# Fitting an antibody to a prevent-host-death antitoxin

This site asks a binder to cover hydrophobic side chains while satisfying nearby charges and exposed backbone, across helices, strands and loops. The target is a type II toxin-antitoxin system prevent-host-death family antitoxin from Microbacteriaceae, and the binder is an antibody Fv.

Target sequence: MERGESWVVEHGGHHYFTSAEMSQAFLNQADRAIASGEPTLVVLRHTKGVELLLITDASSFRVVSREAHARADRP

Starting design: VH: EVQLVESGGGLVQPGGSLRLSCAASGFTLSDYLMHWVRQAPGQGLEWVAYIAAAFGSTSYADSVKGRFTISADTSKNTAYLQMNSLRAEDTAVYYCARTSGLLPSRSSLGKLTYWGQGTLVTVSS VL: DIQMTQSPSSLSASVGDRVTITCRASQSIGYRLAWYQQKPGKAPKLLIYSATTLQSGVPSRFSGSRSGTDFTLTISSLQPEDFATYYCQQQRGIFSPLTFGQGTKVEIK

Here is the predicted structure of the unmutated complex.
Amino acid sequence: MERGESWVVEHGGHHYFTSAEMSQAFLNQADRAIASGEPTLVVLRHTKGVELLLITDASSFRVVSREAHARADRP
Amino acid sequence: EVQLVESGGGLVQPGGSLRLSCAASGFTLSDYLMHWVRQAPGQGLEWVAYIAAAFGSTSYADSVKGRFTISADTSKNTAYLQMNSLRAEDTAVYYCARTSGLLPSRSSLGKLTYWGQGTLVTVSS
Amino acid sequence: DIQMTQSPSSLSASVGDRVTITCRASQSIGYRLAWYQQKPGKAPKLLIYSATTLQSGVPSRFSGSRSGTDFTLTISSLQPEDFATYYCQQQRGIFSPLTFGQGTKVEIK
């Protein structure tokens, strides 16, 4: 597993493969957005490009290692 | 099953050091935020620290900053709390605790679902 | 830092009573509040998370509510096993410090 694909961001029914560095950058931004209570567009850099993801206090998202993601999907 | 077992508590003099261990089983420790929470005799709960081992991220309560260090050894699936410059007010039962969701996720925010049974640290002359 | 002010510090109640415990956050925390029960000599047990969501296996007589920065834990009909100390706890963000309220001891009247 390459560094650029070792993590998964799940948001809005989509999966984005990304690096540890970009997932942590996303989490720092998302954490600030949740803490502020204001809806915020958060940048996610991933293997297929760049997304702007809307993060609110009610947002459903996960950031996990690709290995942890594979364990969670097992029947 | 998820289990957390603390160890390393004991009697220590003021100014001394002690290392607590939290051995985890039934899950991969680096997939979660791991916390230490303490409770002085007859007192309420006080959060001490967390580690997000996958990111190398840590945080500490102001009361322990500069004296305590949280760490993890993922090969042993164990978290540690190194306590230096111990004071009488550090006397407490120390619990390790884990969130219920995969790290990091909204479902893991602020809820400590799994707790160990605690280990007693007594700081006394 | 976010302060959690829990009240009352103790109360006496009888089996069957409706019991209400409150926590107030010094700043907005949305729904990021949990409630724990602790009996002497035991680790705390999670009752409610996200302010209103009942943890699996917790009896339905427990409920949580939120009004702004005021949070309430209610036990609709107190049972003998509910005599314990209750704590609220916040974590404003994923990487924020946690803060517990000072606790509320529920005693037999």

All structures and binding outcomes here are computed predictions, not measurements. Numbering is sequential along each chain, not by an antibody scheme. Each round modifies the running best, initially the starting design.

## Round 1: heavy R106L + light F95L

Once these changes are made, the binder is predicted to grip about as tightly as the running best, which stays. Heavy Leu106 trades arginine's salt bridge to target Asp57 for packing against target Ile34, Ser59 and Phe61, perhaps an even exchange. Light Leu95 loses target Leu27, which light Ile94 picks up.

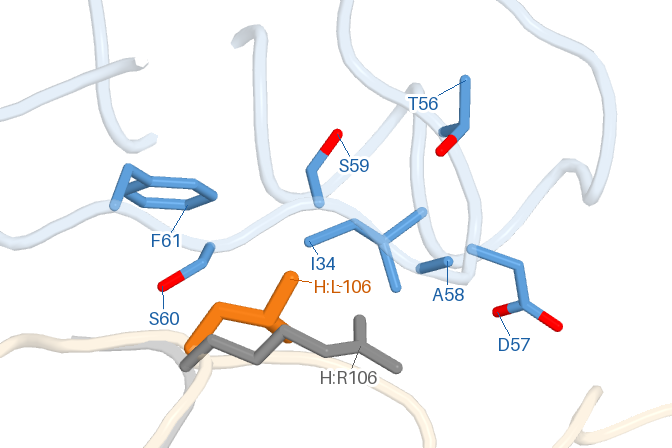
Heavy R106L near target Ile34, Asp57 and Phe61, with the old side chain gray, the new orange and target residues blue. Here and below, any dashes link polar atoms that lie close in one sampled model; only those that persist from model to model count as bonds in the text.

## Round 2: heavy L102Q + light I94Q + light F95Y

The predicted consequence is greatly weakened binding, and the changes are dropped. Heavy Leu102 normally covers target Arg62 and Val64, while the light pair covers target Leu27, Asp31 and Phe61. The variant cannot be placed reliably, so lost hydrophobic contact is only a possible explanation.

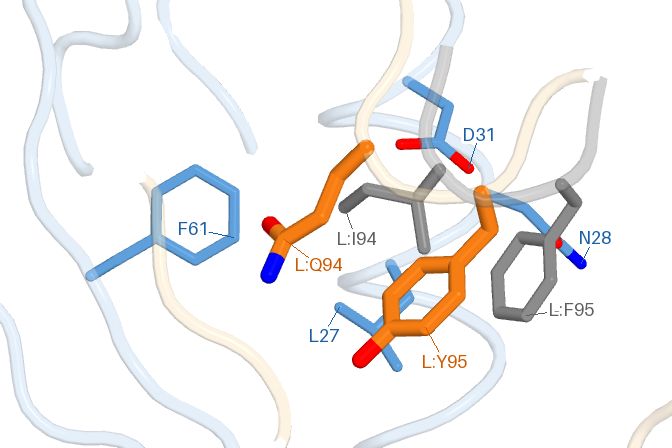
Light I94Q + F95Y near target Leu27, Asp31 and Phe61.

## Round 3: heavy S57N + light R92I + light G93T

According to the prediction, this set leaves the binder no better or worse at holding the target, and it is not kept. In a shifted pose, light Ile92 loses arginine's hydrogen bond to the target Ala35 backbone. Light Thr93 may compensate by hydrogen bonding to target Asp31. Heavy position 57 remains peripheral.

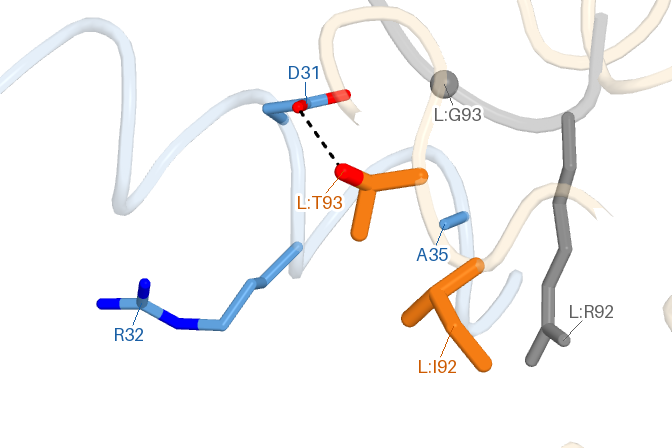
Light G93T + R92I near target Asp31, Arg32 and Ala35.

## Round 4: heavy L102Y + light R92K

With these changes, the binder is expected to bind as before, so the running best stands. Heavy Tyr102 rests against target Trp7 instead of Arg62 and Val64, and light Lys92 lets go of target Ala35. New packing of heavy Pro104 against target Phe61 may help offset the losses.

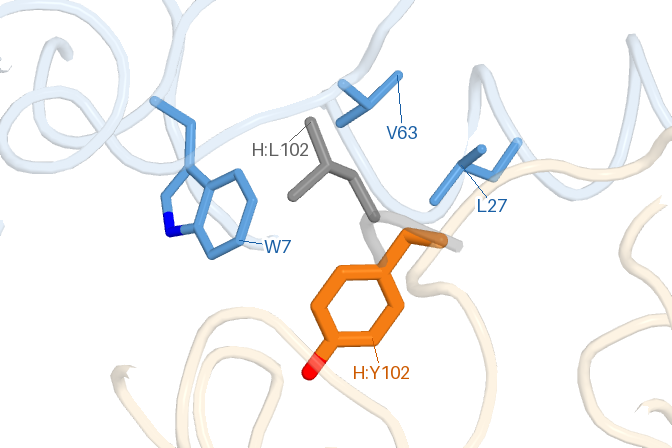
Heavy L102Y near target Trp7, Leu27 and Val63, with the old binder overlaid on the new pose.

## Round 5: heavy L102Q + L103I + R106L

With these in place, the modelled target is engaged about as well as by the running best, and nothing carries forward. Heavy Gln102 retains target Val64, while heavy position 103 remains marginal. Heavy Leu106 again swaps the salt bridge for packing, suggesting that arginine is dispensable here.

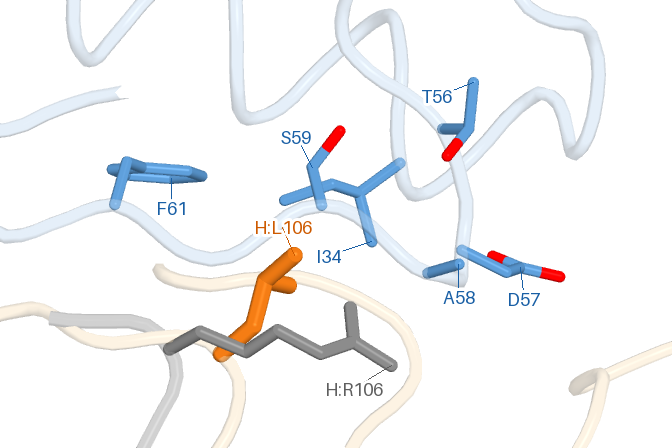
Heavy R106L near target Ile34, Ser59 and Phe61.

## Round 6: heavy F55L + light G30K + light I94V

This variant's predicted affinity decreases, and it is discarded. Heavy Phe55 normally lies against target Trp7, Gln24 and Leu27, light Ile94 meets target Asp31 and Phe61, and light Gly30 skims target Asp57. Smaller side chains at the first two positions may cover less surface, but no dependable pose confirms this.

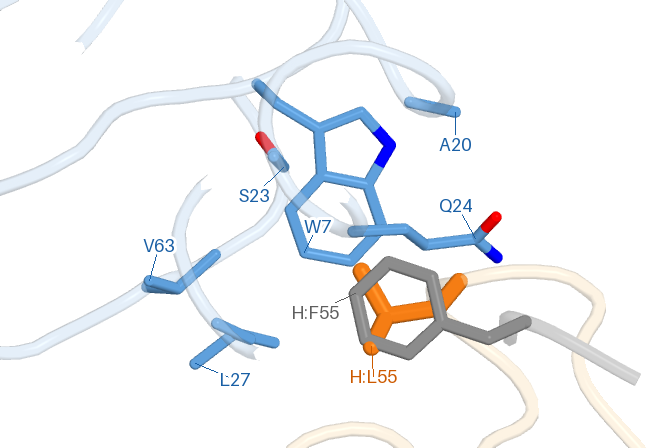
Heavy F55L near target Trp7, Gln24 and Leu27.

## Round 7: heavy L103F + R106G

Once these changes are made, the computed grip roughly equals that of the running best, which stays. Heavy Phe103, like leucine, only grazes the target. Heavy Gly106 gives up arginine's bonds to target Asp57 and Phe61, and the contacts do not explain why this costs so little.

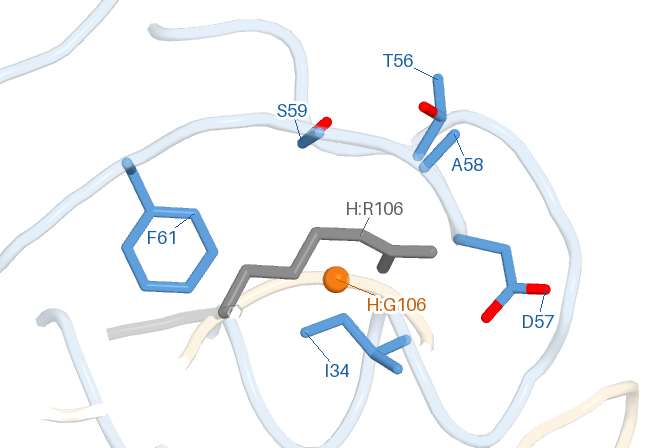
Heavy R106G near target Ile34, Asp57 and Phe61.

## Round 8: heavy F55Y + P104V + R106S

The predicted consequence is strengthened binding, and this becomes the running best. Heavy Tyr55 keeps the ring's packing and adds a hydrogen bond to target Ser23, plausibly through its hydroxyl. Heavy Val104, which has the backbone NH that proline lacks, pairs with the backbone of target Phe61 instead of Val63. Heavy Ser106 loses the salt bridge but still bonds to the target Asp57 backbone. No single change can be credited.

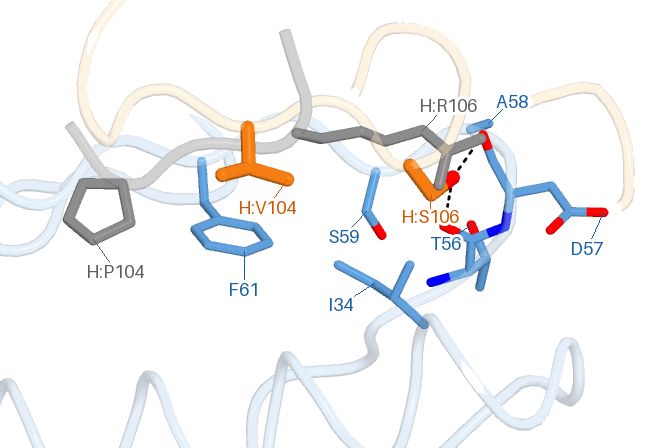
Heavy R106S + P104V near target Asp57 and Phe61, with the old binder overlaid on the new pose.

## Round 9: heavy D31Y + L103E

According to the prediction, this pair makes the binder worse at holding the target, so it is dropped. Heavy Tyr31 abandons aspartate's salt bridge with target Arg71 for target Glu2, Trp7 and Ser65. Heavy Glu103 turns packing against target Arg62 into a salt bridge, apparently too little compensation as the pose shifts and heavy Tyr55 leaves target Trp7.

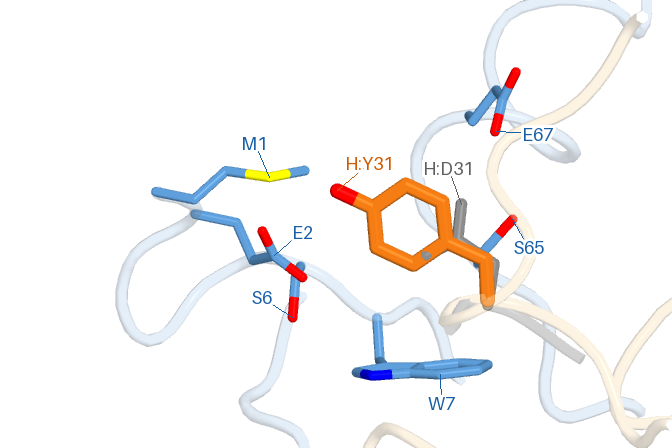
Heavy D31Y near target Glu2, Trp7 and Ser65, with the old binder overlaid on the new pose.

## Round 10: heavy D31E + V104L + K111R

With these changes, the binder is expected to bind more loosely, and none is kept. Heavy Glu31 preserves the bridge to target Arg71, heavy Leu104 moves its backbone pairing from target Phe61 to Val63, and heavy position 111 still makes no lasting contact. Longer side chains may cause the accompanying pose shift, but the contacts give no clear reason for the decline.

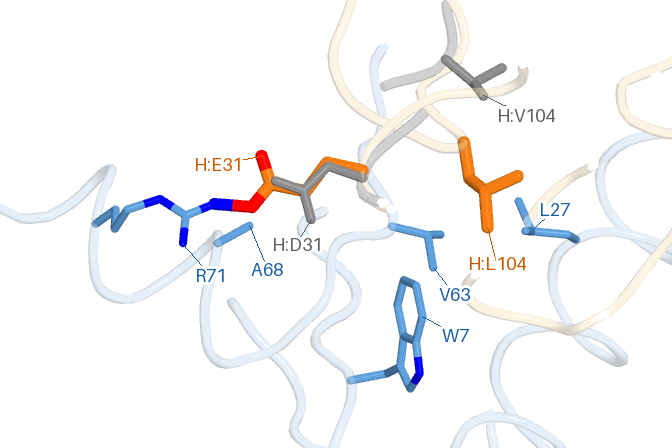
Heavy V104L + D31E near target Leu27, Val63 and Arg71, with the old binder overlaid on the new pose.

## Round 11: heavy Y32M + S57V

With this pair in place, predicted engagement is about level with the running best, which stands. Heavy position 32 has no persistent contact either way, and heavy Val57, like serine, merely brushes target Gln24. Their peripheral location probably explains the tolerance.

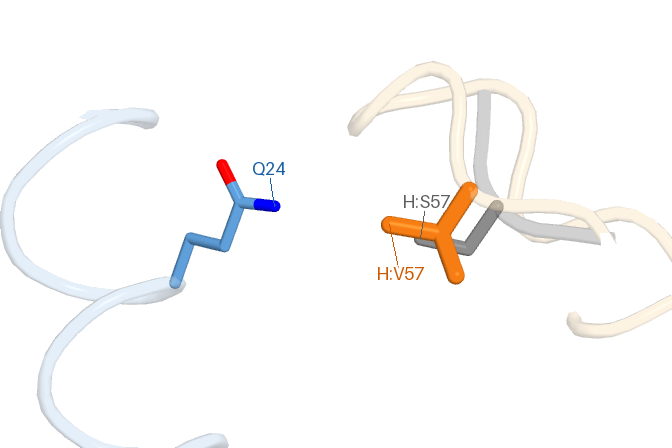
Heavy S57V near target Gln24.

## Round 12: heavy Y55F + L102I + S106R

This variant's computed affinity falls below the running best's, and it is set aside. Heavy Phe55 keeps its packing but lacks the hydroxyl to bond with target Ser23. Heavy Arg106 loses serine's hold on target Asp57 without recovering a salt bridge, and heavy Ile102 moves from target Val63 to Val64. Either lost hydrogen bond could matter.

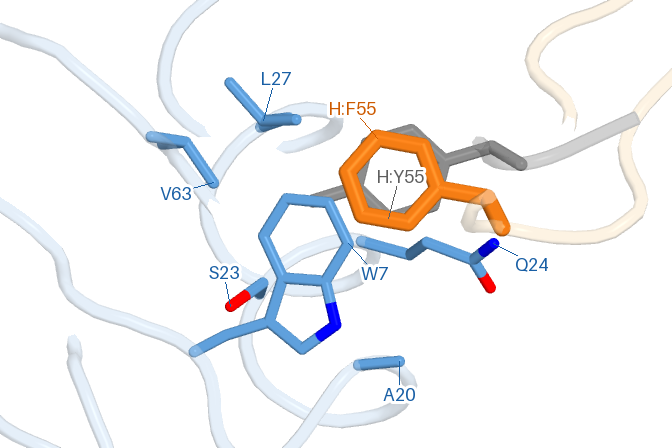
Heavy Y55F near target Trp7, Ser23 and Leu27.

## Round 13: heavy T28N + S106F

Once these changes are made, the binder is predicted to grip more loosely, so neither stays. Heavy Asn28 loses threonine's hydrogen bond and packing with target Arg71. Bulky heavy Phe106 leaves target Asp57 for Ser59 and the Phe61 backbone, contacts that apparently do not repay the losses.

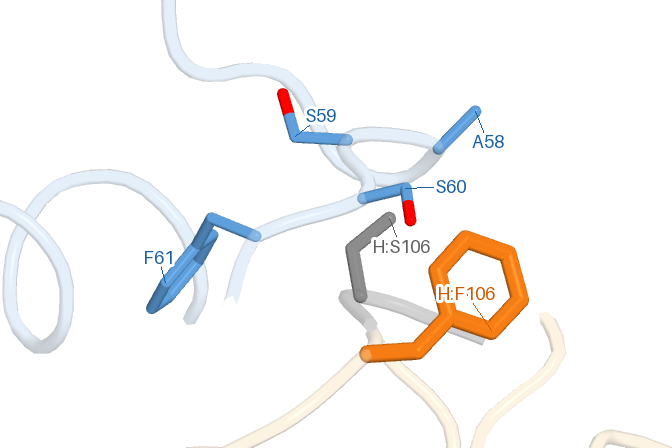
Heavy S106F near target Ser59 and Phe61, with the old binder overlaid on the new pose.

## Round 14: heavy Y55F + V104L + S106R

The modelled consequence is weakened binding, and the running best stands. Heavy Phe55, Leu104 and Arg106 lose hydrogen bonds to target Ser23, Phe61 and Asp57, respectively. The overlap with round 12 casts suspicion on Y55F + S106R without separating the two.

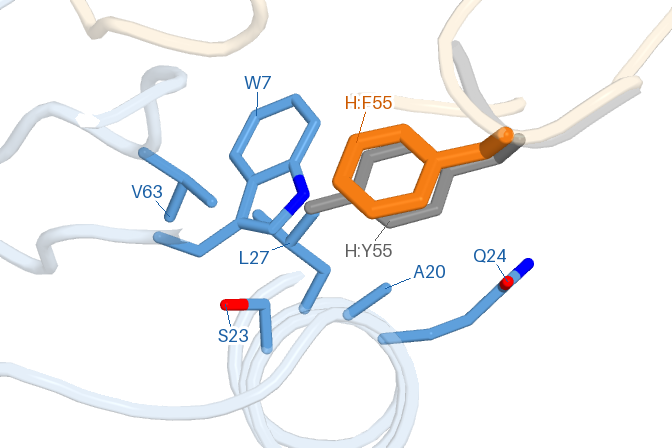
Heavy Y55F near target Ser23, Gln24 and Leu27.

## Round 15: heavy L33I + heavy A52L + light G30R

According to the prediction, this set makes the binder better at holding the target, giving a new running best. Where glycine has no stable contact, light Arg30 reaches target Gly37 and forms a salt bridge with target Asp57. That charge pairing is the likeliest explanation, although the heavy changes, neither in steady contact, could help indirectly.

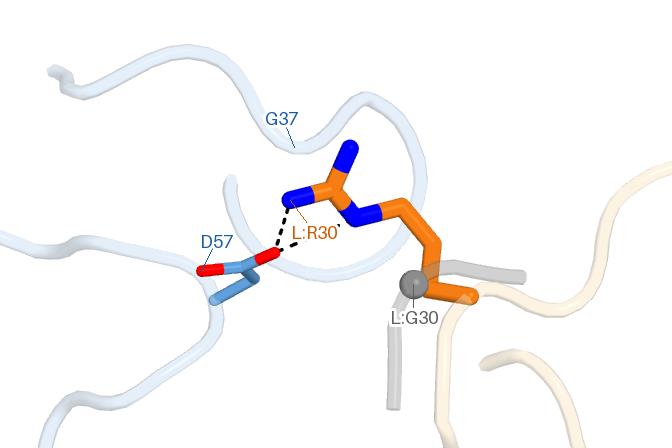
Light G30R near target Gly37 and Asp57.

## Round 16: heavy Y55G + light R30S + light Y31S

With these changes, the binder is expected to bind more loosely, and they are dropped. Heavy Gly55 loses all of tyrosine's contacts with target Trp7, Ser23, Gln24 and Leu27. Light Ser30 reduces the salt bridge with target Asp57 to a hydrogen bond, and light Ser31 scarcely reaches that residue. Both the lost ring and the lost charge may contribute.

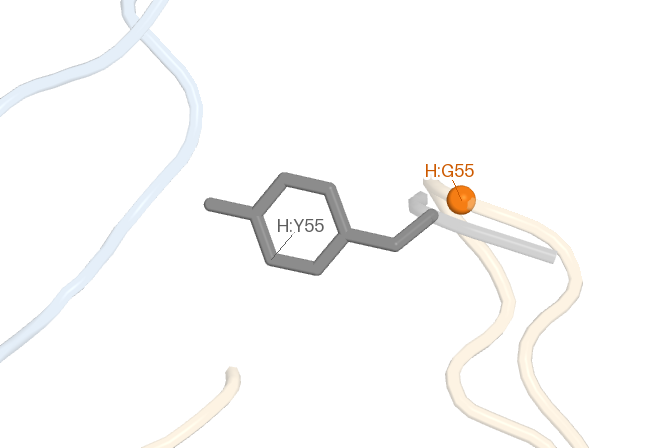
Heavy Y55G, with the old binder overlaid on the new pose and no target residue near enough to draw.

## Round 17: heavy D31A + light R30K

With this pair in place, the modelled target is engaged worse than by the running best, which stays. Heavy Ala31 lacks the carboxylate that bonds to target Ser65 and Arg71. Light Lys30 touches target Asp57 without arginine's salt bridge, suggesting that positive charge alone does not secure that pairing.

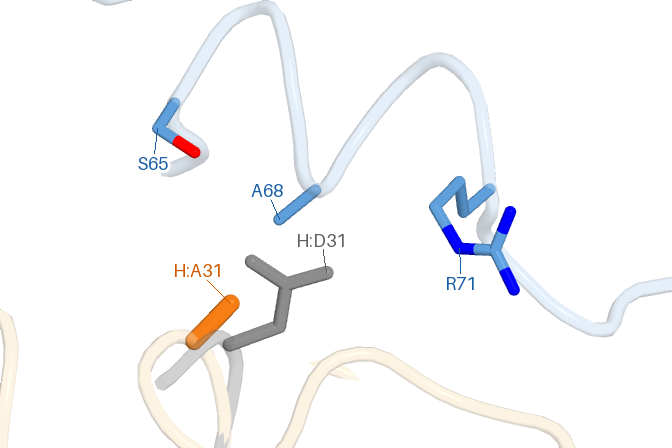
Heavy D31A near target Ser65, Ala68 and Arg71.

## Round 18: heavy S57R + light F95Y

This variant's predicted affinity increases, and both changes are kept. Light Tyr95 retains packing against target Leu27, Asn28 and Asp31 and adds a backbone hydrogen bond to that aspartate. Heavy Arg57 grazes target Asn28 instead of Gln24. Heavy Thr28 gains packing on target Arg71 and light Ile94 on target Ala30, so closer overall seating may be responsible. The large loss in round 2 thus probably reflects F95Y's companions or context.

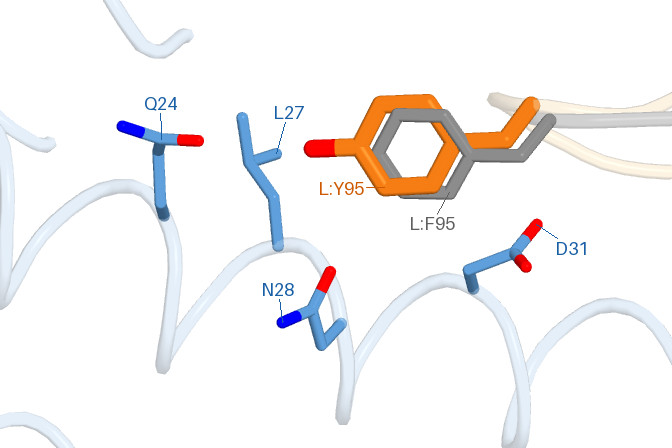
Light F95Y near target Leu27, Asn28 and Asp31.

## The resulting design

The overall best comes from round 18 and carries heavy L33I + A52L + F55Y + S57R + P104V + R106S and light G30R + F95Y. Its predicted binding is far better than the starting design's, with moderate confidence in the modelled interface.

Final sequence: VH: EVQLVESGGGLVQPGGSLRLSCAASGFTLSDYIMHWVRQAPGQGLEWVAYILAAYGRTSYADSVKGRFTISADTSKNTAYLQMNSLRAEDTAVYYCARTSGLLVSSSSLGKLTYWGQGTLVTVSS VL: DIQMTQSPSSLSASVGDRVTITCRASQSIRYRLAWYQQKPGKAPKLLIYSATTLQSGVPSRFSGSRSGTDFTLTISSLQPEDFATYYCQQQRGIYSPLTFGQGTKVEIK

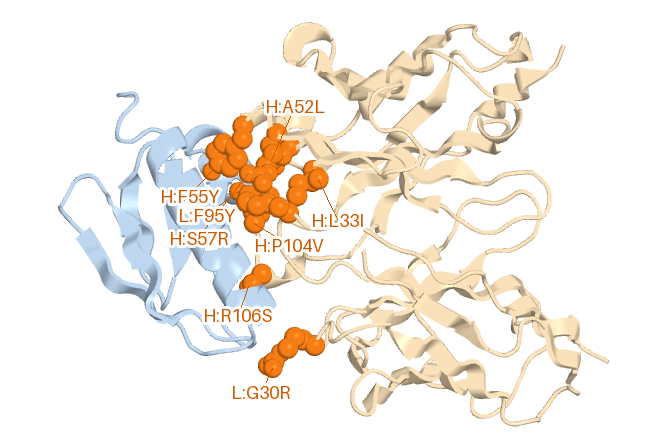
The whole final complex, with the target pale blue, the binder pale orange and side chains that differ from the start as orange spheres.

## What this target wants

The predictions favor a hydrophobic center flanked by complementary charges. Tyrosine suits heavy 55, covering target Trp7 and Leu27 while bonding to Ser23. Heavy Leu102, Leu103 and Val104 lie along the target strand from Arg62 to Val64, and small, polar heavy Ser106 bonds to the target Phe61 backbone. Aliphatic light Ile94 and aromatic light Tyr95 cover the helix around target Asp31. At the flanks, heavy Asp31 and Thr28 meet target Arg71, while light Arg30 and Arg32 pair with target Asp57.

Because changes come in groups, advice on single positions is inference. The predictions disfavor removing the ring or hydroxyl at heavy 55, replacing heavy Asp31, light Arg30 or light Ile94, enlarging heavy Val104 to leucine, and exchanging heavy Ser106 for a bulky residue.